Side-Chain Swaps in a Nanobody Against an Alanine N-Acetyltransferase

The target is [Ribosomal protein bS18]-alanine N-acetyltransferase from Parcubacteria group.

Target sequence: MKSKLIIRKFSASDMERIVEIEKASFPQGAYSKTRLKNLSKKHPNDFLIAQLADEIVGYVIAYHKAGKIDFDSLAVDKKYRKLGIGKKLVEFVLNRFRKKGLKKASLEVRSSNKKAIAFFQNLGFKTTKVIKHYYRDGEDAYLMEKI

Starting nanobody: QVQLQESGGGLVQAGGSLTLSCAVSGLTDDVWGNGWFRQAPGKEREFVAAIDNLFGRTYYTDSVKGRFTISRDNAKNTVFLQMNSLKPEDTAVYYCAASSPFIVDEPVPPEDYNYWGQGTQVTVSS

Here is the predicted structure of the unmutated complex.
């Protein structure tokens, strides 16, 4: 059966599923339900859902901050990884903001997260700075940027 | 919220050309795709053409490929359908449509369009 991939805005009914994906994707430092709710209210047009058939399979939170697209959170359900969903979410966001005149993007990633670093490198991001002790457990972040 | 208004319909001889316009107003940040549909008397509404607003990819039903061109002027929030080499079979009411969900790599099916215009009549005489 051919399932179409949909990208759409977050709605309140998605929250339980998004919390599930967030916790599975970030076993250390997952955003709380309260934080996700606050982000959805502060950035209602910038919390986007990837849906395959009737199932939510991923999301991205990315918004304008200080002249850049700040990729605050991106996650894809482990069951649906390797289908290019993360790439499609990032490309959607980059093109949406490019139409608004914003080309620069940035994110922070744990220095140990080799898979995420490689993923963003393949999308044209480069590590530009090491932010020491950025995470609560003391791990450094790489600041990754795309022009 | 999002309003669509078609214009440019009318009577044209077979082999002629016509340009349809669709003004998109309201909360246009919620529109990520646009389409044209048509409905002949006694028939179901059928897909004609679609354009996504992010990548500019276009999609056409087979019977109009090479004759019709969909385009969008983002500055004016206007969607166009350039119809060339018109045939009597193209006679229909043409509807402009818009979608909030983005369908990756495929045209939006009629049931996934959220917003519709009132339609404009195109009549192609032999």
């Amino acid at each position: 059966m051919k399932s179409k991939l949909i990208i759409r805005k977050f709605s309140a009914s998605d929250m339980e599923r998004i919390v599930e994906i967030e916790k599975a994707s970030f076993p250390q430092g997952a955003y709380s339900k309260t934080r996700l709710k606050n982000l959805s209210k502060k950035h209602p047009n910038d919390f986007l859902i990837a849906q395959l058939a009737d199932e939510i399979v991923g999301y991205v939170i990315a918004y304008h901050k200080a002249g850049k697209i700040d990729f605050d959170s991106l996650a894809v359900d482990k069951k649906y990884r390797k289908l290019g969903i993360g790439k499609k979410l990032v490309e959607f966001v980059l093109n949406r903001f490019r139409k608004k005149g914003l080309k620069k993007a940035s994110l922070e990633v744990r220095s140990s997260n080799k898979k995420a670093i490689a993923f963003f490198q393949n999308l044209g991001f480069k590590t530009t700075k090491v932010i020491k002790h950025y995470y609560r457990d003391g791990e450094d972040a790489y600041l990754m940027e795309k022009i | 919220q999002v309003q669509l208004q078609e214009s440019g319909g009318g009577l044209v001889q077979a082999g002629g050309s016509l340009t349809l316009s669709c003004a998109v107003s309201g909360l246009t940040d919620d529109v990520w795709g646009n389409g044209w549909f048509r409905q002949a008397p006694g028939k179901e509404r059928e897909f004609v053409a679609a354009i996504d607003n992010l990548f500019g990819r276009t999609y056409y039903t087979d019977s109009v490929k090479g004759r019709f061109t969909i385009s969008r002027d983002n500055a004016k929030n206007t969607v166009f359908l350039q119809m060339n080499s018109l045939k009597p079979e193209d006679t229909a009411v043409y509807y402009c449509a818009a979608s909030s969900p983005f369908i990756v790599d495929e045209p939006v099916p009629p049931e996934d369009y959220n917003y519709w215009g009132q339609g404009t009549q195109v009549t192609v005489s032999s």

Structures and binding changes alike are computed, the latter by a model that judges predicted interfaces, and nothing here has been measured; residues are numbered sequentially along each chain.

1. The first mutant carries L54I, a swap in the binder's second binding loop, CDR2. Note: L54I is expected to strengthen the complex with the target greatly. The starting design has no reliable predicted pose, so the old contacts of Leu54 are unknown. In the mutant, Ile54 rests against the target's Phe92 and Arg96. A greasy side chain plausibly suits Phe92, but leucine is greasy too, so the size of the gain stays unexplained. Ile54 is carried forward.

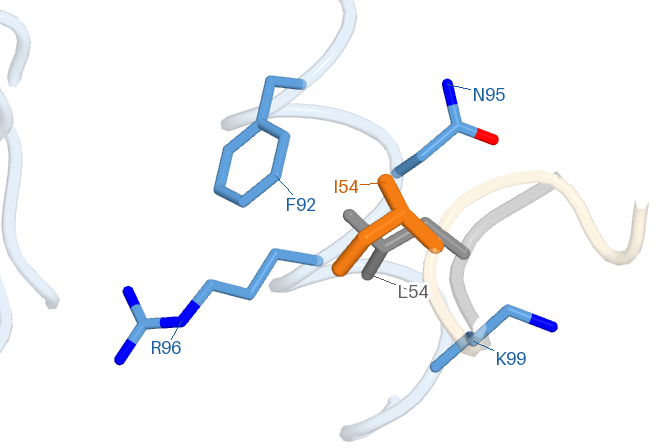
L54I in close-up, with the old side chain in gray, the new one in orange and the target's Phe92, Asn95, Arg96 and Lys99 in blue. Only one of the repeated predictions is pictured each time, with dashes for its possible hydrogen bonds; the text follows the consensus of the predictions, so the two can differ.

2. The next mutant adds P101T, in the long third loop, CDR3. Under P101T, the predicted affinity of this binder moves upward. Residue 101 makes only slight contact with the target's Ile6 and Ile7, before and after. Elsewhere, the binder's Ile54 gains contact with Asn95, while Val104 gives up Ile7 and Asp105 loses a salt bridge with Lys88. These mixed changes do not explain the gain. Thr101 joins the running best.

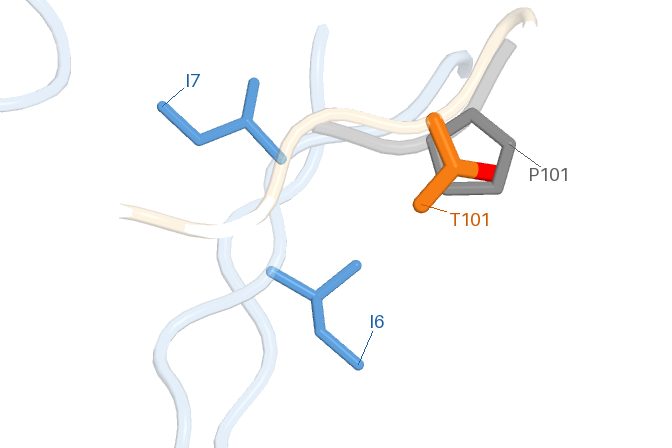
P101T beside the target's Ile6 and Ile7.

3. This mutant carries V108D, near the end of CDR3. V108D is predicted to render the binder less potent at binding the target. Val108 has no lasting contact with the target, whereas Asp108 forms a salt bridge with Lys4. The binder's Glu106 loses its own salt bridge with that same lysine, so charge pairing there is traded rather than added. Asp105 regains Lys88, yet the prediction still falls, and the contacts do not say why. Val108 stays.

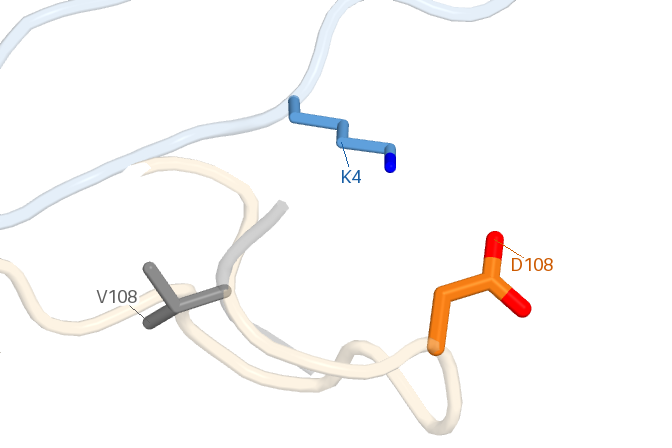
V108D near the target's Lys4, with the old binder laid onto the new pose.

4. Here the swap is I54V, back in CDR2. Note: I54V is expected to weaken the complex with the target. Ile54 lies against the target's Phe92, Asn95 and Arg96; Val54 keeps the first two and loses Arg96. The neighboring Phe55 picks up Phe92, without making up the difference. Valine is one carbon smaller, which probably leaves this patch less well covered. The running best keeps Ile54.

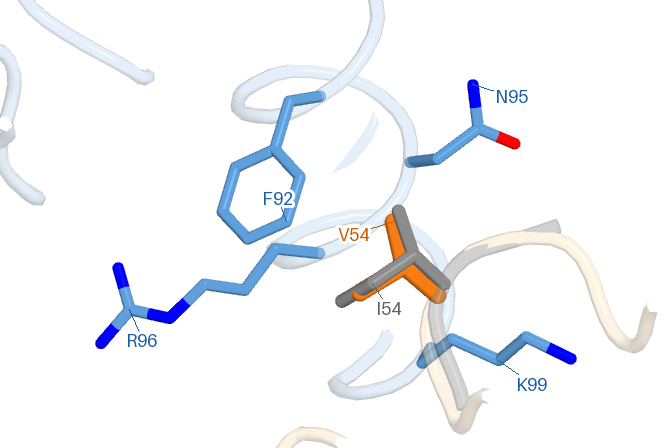
I54V beside the target's Phe92, Asn95, Arg96 and Lys99.

5. Three swaps arrive together: F55L in CDR2, with D105T and E106G in CDR3. Under F55L, D105T and E106G, the predicted affinity of this binder moves sharply downward. Phe55 had covered the target's Glu91 and Asn95, and Leu55 only grazes Asn95. Gly106 drops both the packing and the salt bridge that Glu106 made with Lys4. Thr105 trades a light touch on Lys88 for one on Lys4. Losing two acids beside lysines may contribute, but the swaps cannot be separated here. None is kept.

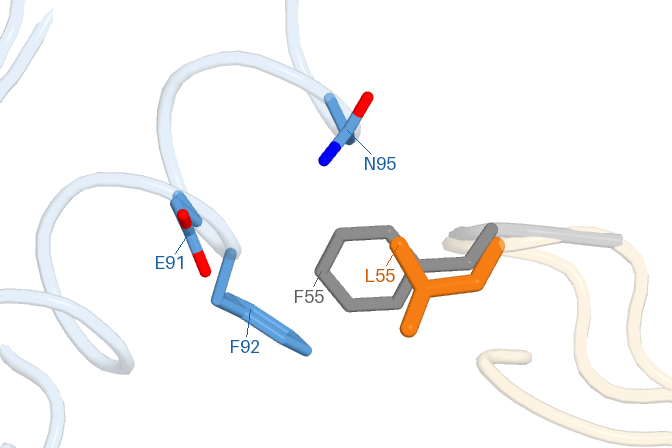
F55L, one of the three swaps, beside the target's Glu91, Phe92 and Asn95.

6. This mutant carries N53G, in CDR2. N53G is predicted to render the binder less potent at binding the target. Asn53 only brushes the target's Lys99, and Gly53 does the same, with no other contact changing. The interface therefore offers no explanation. Asn53 remains in the running best.

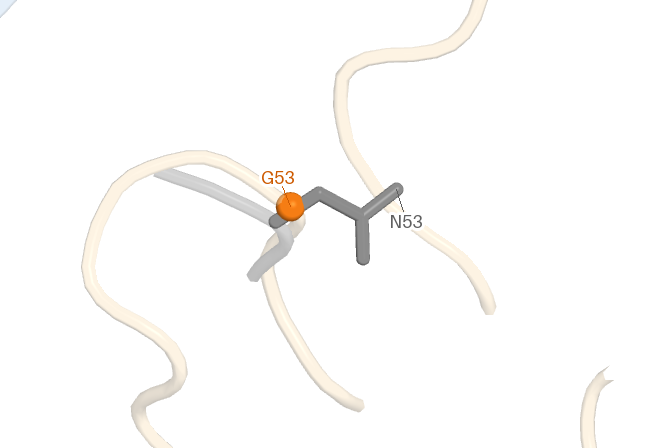
N53G in close-up, where no target residue is close enough to be drawn.

7. The swap is W32M, in the first loop, CDR1. Note: W32M is expected to weaken the complex with the target. Trp32 spreads over five target residues, Ile7, Arg8, Lys9, Leu48 and Phe92, and Met32 holds only Arg8 and Phe92. The binder's Asp29 also exchanges its salt bridge with Arg96 for a backbone hydrogen bond, and Ile54 loses Asn95. Methionine is greasy but lacks tryptophan's broad ring system, a likely reason for the lost cover. Trp32 stays.

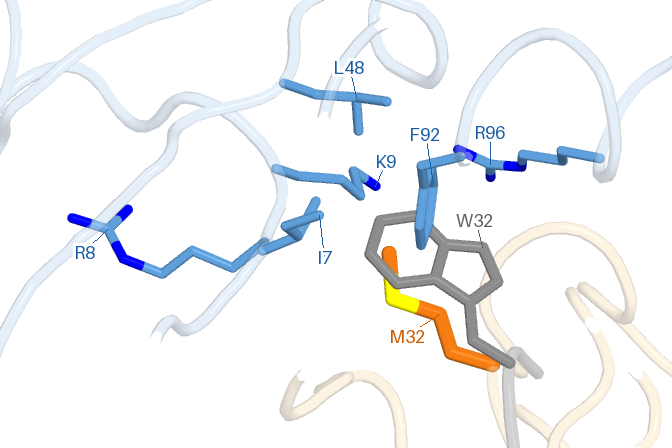
W32M beside the target's Ile7, Arg8, Lys9, Leu48, Phe92 and Arg96.

8. F55L now comes alone. Under F55L, the predicted affinity of this binder moves downward. Leu55 still packs against the target's Asn95 but leaves Glu91, and the binder's Ile54 also loses Asn95. Leucine is smaller than phenylalanine and has no ring, so it probably covers less of the helix. The drop is milder than in the earlier triple mutant, so F55L need not account for all of that loss. Phe55 is retained.

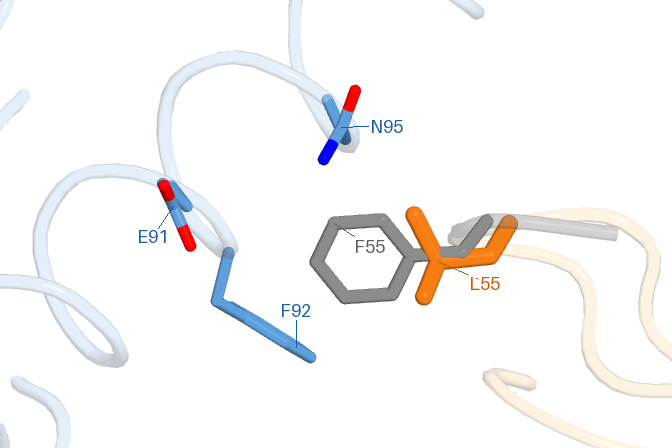
F55L as a single swap, beside the target's Glu91, Phe92 and Asn95.

9. This mutant carries E106Q, in CDR3. E106Q is predicted to render the binder neither more nor less potent at binding the target. Glu106 both packs against the target's Lys4 and pairs with its charge; Gln106 keeps the packing and loses the salt bridge. Glutamine is close to glutamate in size but uncharged, so this salt bridge seems to add little in the model. With no gain, Glu106 stays.

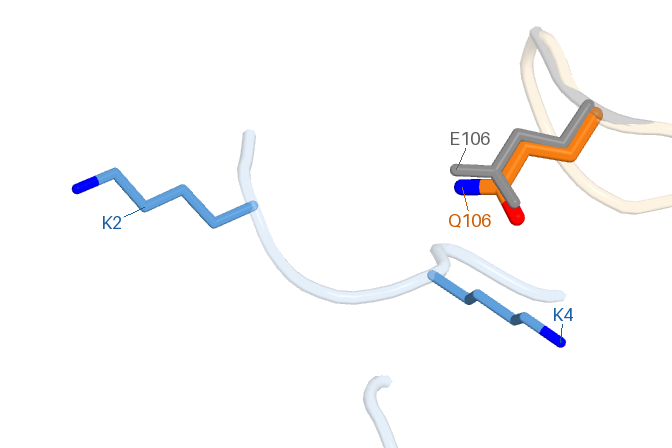
E106Q beside the target's Lys2 and Lys4.

10. Three swaps come together: N53R in CDR2, with F102L and V104L in CDR3. Note: N53R, F102L and V104L are expected to weaken the complex with the target severely. Leu102 keeps the backbone hydrogen bonding with the target's Ile7 and the packing on Phe92, but no longer packs on Ile7. Leu104 keeps its contacts with Leu5 and Lys88 and adds Ile7. Arg53 merely brushes Lys99, where two positive charges would tend to repel. No single swap can be blamed, and all three are dropped.

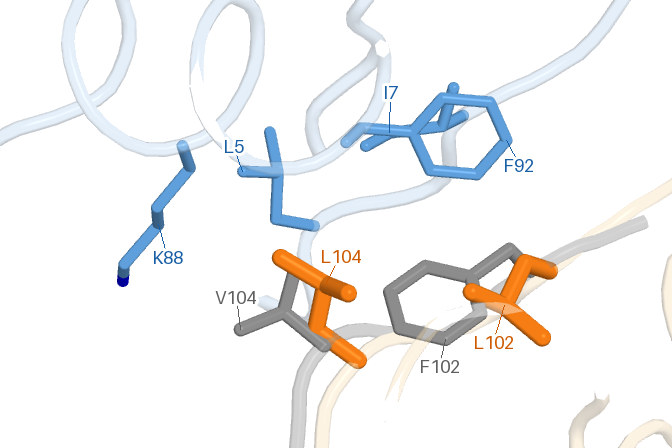
F102L and V104L beside the target's Leu5, Ile7, Lys88 and Phe92.

11. The swap is W32K, in CDR1. Under W32K, the predicted affinity of this binder moves sharply downward. Trp32 had covered the target's Ile7, Arg8, Lys9, Leu48 and Phe92; with Lys32 there is no longer a trustworthy pose from which to read contacts. Lysine gives up the aromatic surface and brings a positive charge towards Arg8 and Lys9, a probable source of repulsion. Trp32 stays again.

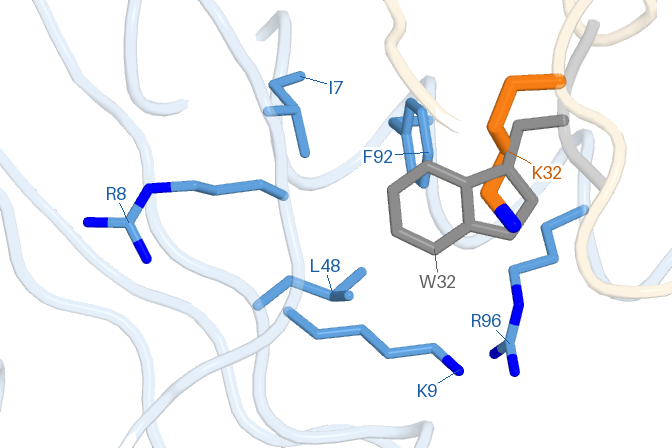
W32K beside the target's Ile7, Arg8, Lys9, Leu48, Phe92 and Arg96.

12. Three CDR3 swaps are made at once: S100N, F102Y and I103V. Together, S100N, F102Y and I103V are predicted to render the binder more potent at binding the target. Residue 100 has no lasting target contact either way. Tyr102 repeats the contacts of Phe102 with the target's Ile7 and Phe92, and Val103 still packs on Lys4. The one contact gained is between the binder's Phe55 and Phe92, two aromatic residues that can pack favorably. Which swap matters is unresolved, so all three are carried forward.

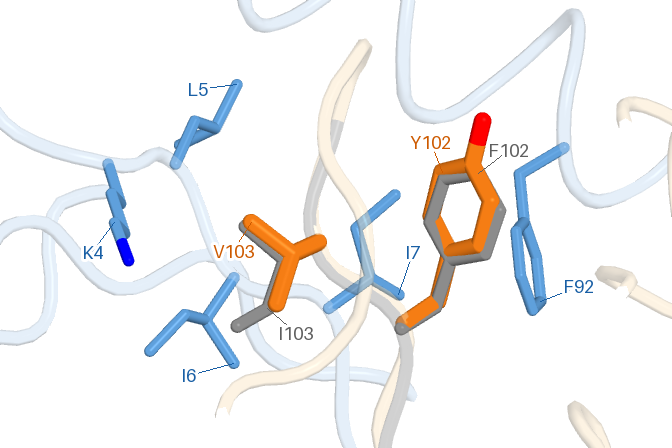
F102Y and I103V beside the target's Lys4, Leu5, Ile6, Ile7 and Phe92.

13. This mutant combines D29E in CDR1, I54Y in CDR2 and Y102F in CDR3. Note: D29E, I54Y and Y102F are expected to weaken the complex with the target severely. Glu29 keeps a salt bridge with the target's Lys100 but loses the one with Arg96. Tyr54 holds every contact of Ile54 and adds Lys99, while Phe102 matches Tyr102. More contact at position 54 thus does not rescue the mutant; the lost charge pair may hurt, though the swaps are not separated. The running best is unchanged.

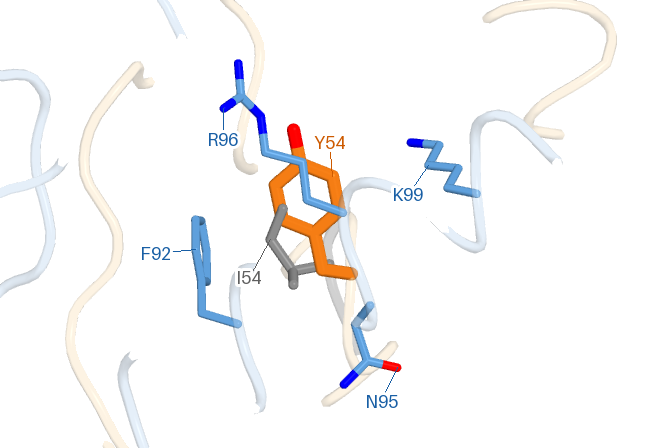
I54Y beside the target's Phe92, Asn95, Arg96 and Lys99.

14. The swaps are N53L in CDR2, with Y102L and D105G in CDR3. Under N53L, Y102L and D105G, the predicted affinity of this binder moves sharply downward. Leu102 loses its packing on the target's Ile7, and Gly105 loses the light touch on Lys88. The binder's Ile54 and Phe55 both let go of Asn95. Replacing an aromatic ring with leucine may loosen the center of the interface, but the blame is shared among three swaps. None is kept.

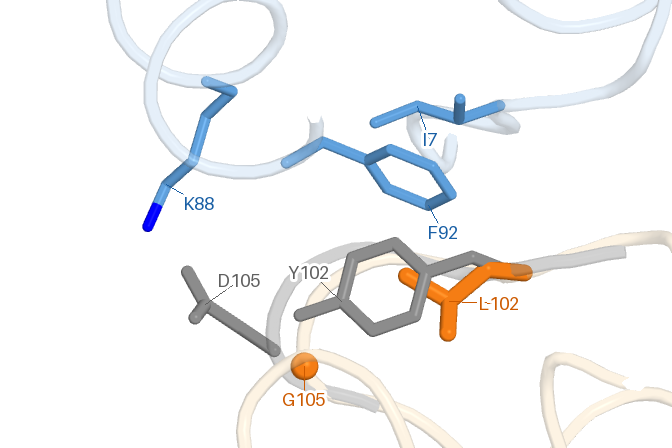
Y102L and D105G beside the target's Ile7, Lys88 and Phe92.

15. This mutant joins F55Y in CDR2 to Y102N and P109I in CDR3. F55Y, Y102N and P109I are together predicted to render the binder far less potent at binding the target. The side chain of Tyr55 gains a hydrogen bond to the backbone of the target's Phe92 but leaves Glu91. Asn102 no longer packs on Ile7, and Ile109 barely reaches Lys4. Farther off, Asp29 loses its salt bridge with Arg96, and Glu106 loses Lys4 entirely. Small, polar asparagine is probably poor cover for greasy Ile7, though its share is unknown. All three are dropped.

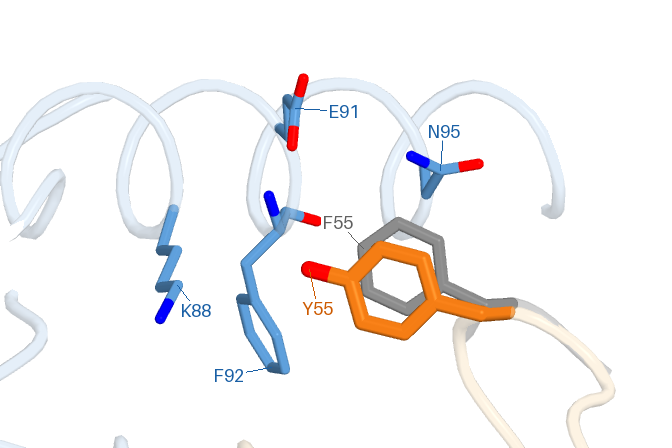
F55Y beside the target's Lys88, Glu91, Phe92 and Asn95.

16. V108D returns, now on the newer running best. Note: V108D is expected to weaken the complex with the target. This time Asp108 reaches no target residue, and the only contact change is a gain, the binder's Val104 on Ile7. The swap does poorly with or without a salt bridge to Lys4, so the cause may lie within the binder, where a charge has replaced a greasy side chain. Val108 stays.

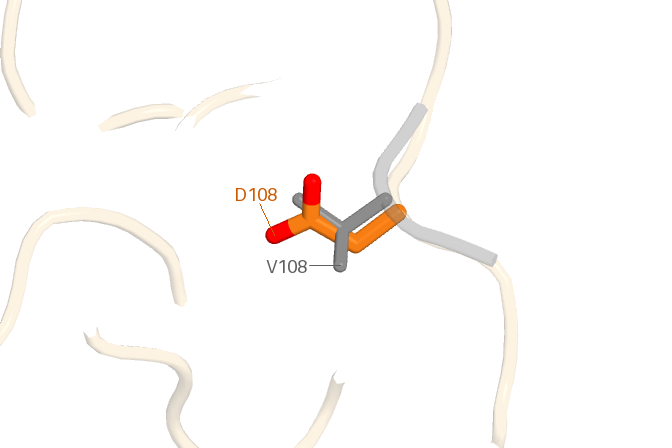
V108D on the newer background, where no target residue is close enough to be drawn.

17. The swap is G56T, at the edge of CDR2. Under G56T, the predicted affinity of this binder does not move. Gly56 has no lasting target contact, while Thr56 forms a hydrogen bond with the target's Lys99. One added polar contact evidently counts for little here, perhaps because water can satisfy the same lysine. Gly56 is retained.

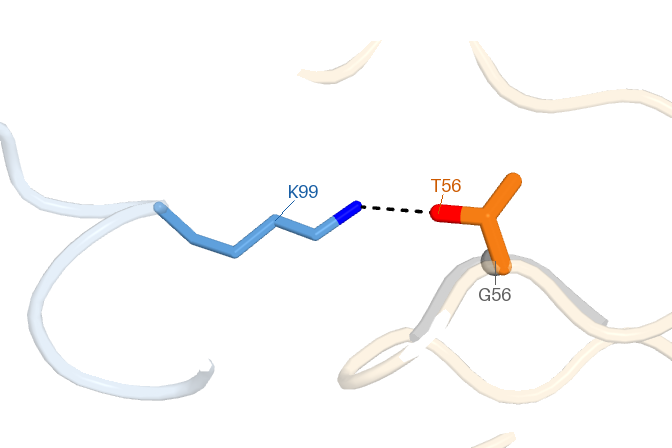
G56T beside the target's Lys99.

18. This mutant carries Y102H, in CDR3. Y102H is predicted to render the binder neither more nor less potent at binding the target. His102 keeps the backbone hydrogen bonding with the target's Ile7 and the packing on Ile7 and Phe92, and the binder's Val104 gains Ile7. Histidine is also aromatic, which may be why it stands in for tyrosine. Tyr102 stays.

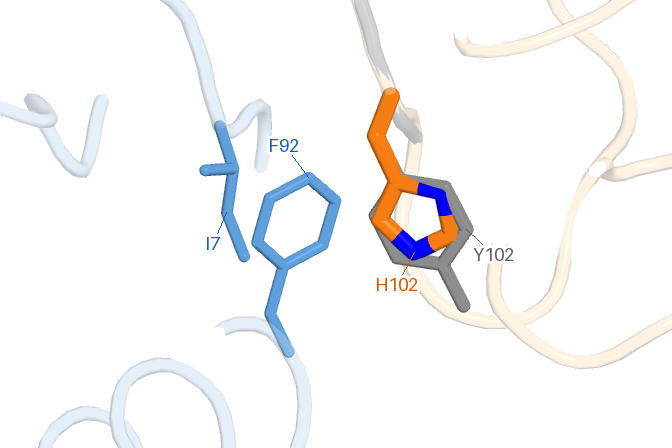
Y102H beside the target's Ile7 and Phe92.

The overall best is the mutant of paragraph 12, carrying L54I, P101T, S100N, F102Y and I103V, and it is predicted to bind far better than the start.

Final design: QVQLQESGGGLVQAGGSLTLSCAVSGLTDDVWGNGWFRQAPGKEREFVAAIDNIFGRTYYTDSVKGRFTISRDNAKNTVFLQMNSLKPEDTAVYYCAASNTYVVDEPVPPEDYNYWGQGTQVTVSS

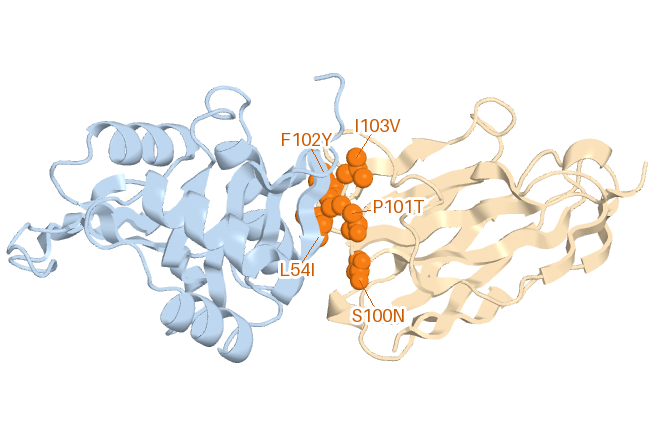
The whole final complex, with the target in pale blue, the binder in pale orange and the side chains that differ from the start as orange spheres.

What this target wants, as far as the predictions favor anything, is greasy and aromatic cover over Ile7 and Phe92, framed by acids facing its many lysines and arginines. Position 32 favors tryptophan: methionine loses ground and lysine loses far more. Position 54 favors isoleucine over leucine or valine; tyrosine failed only in company. Position 55 favors phenylalanine over leucine. Position 102 seems to want an aromatic ring, since histidine equals tyrosine, while leucine and asparagine appear only in failing combinations.

Asp29 pairs with Arg96 and Lys100 and is worth keeping, though glutamate was never tried there alone. At position 106 a long polar side chain suffices, charged or not. Keep Val108 and Asn53, even though the contacts do not explain why. Avoid positive charge at position 32, and do not count on a single new hydrogen bond or salt bridge at the rim to improve binding.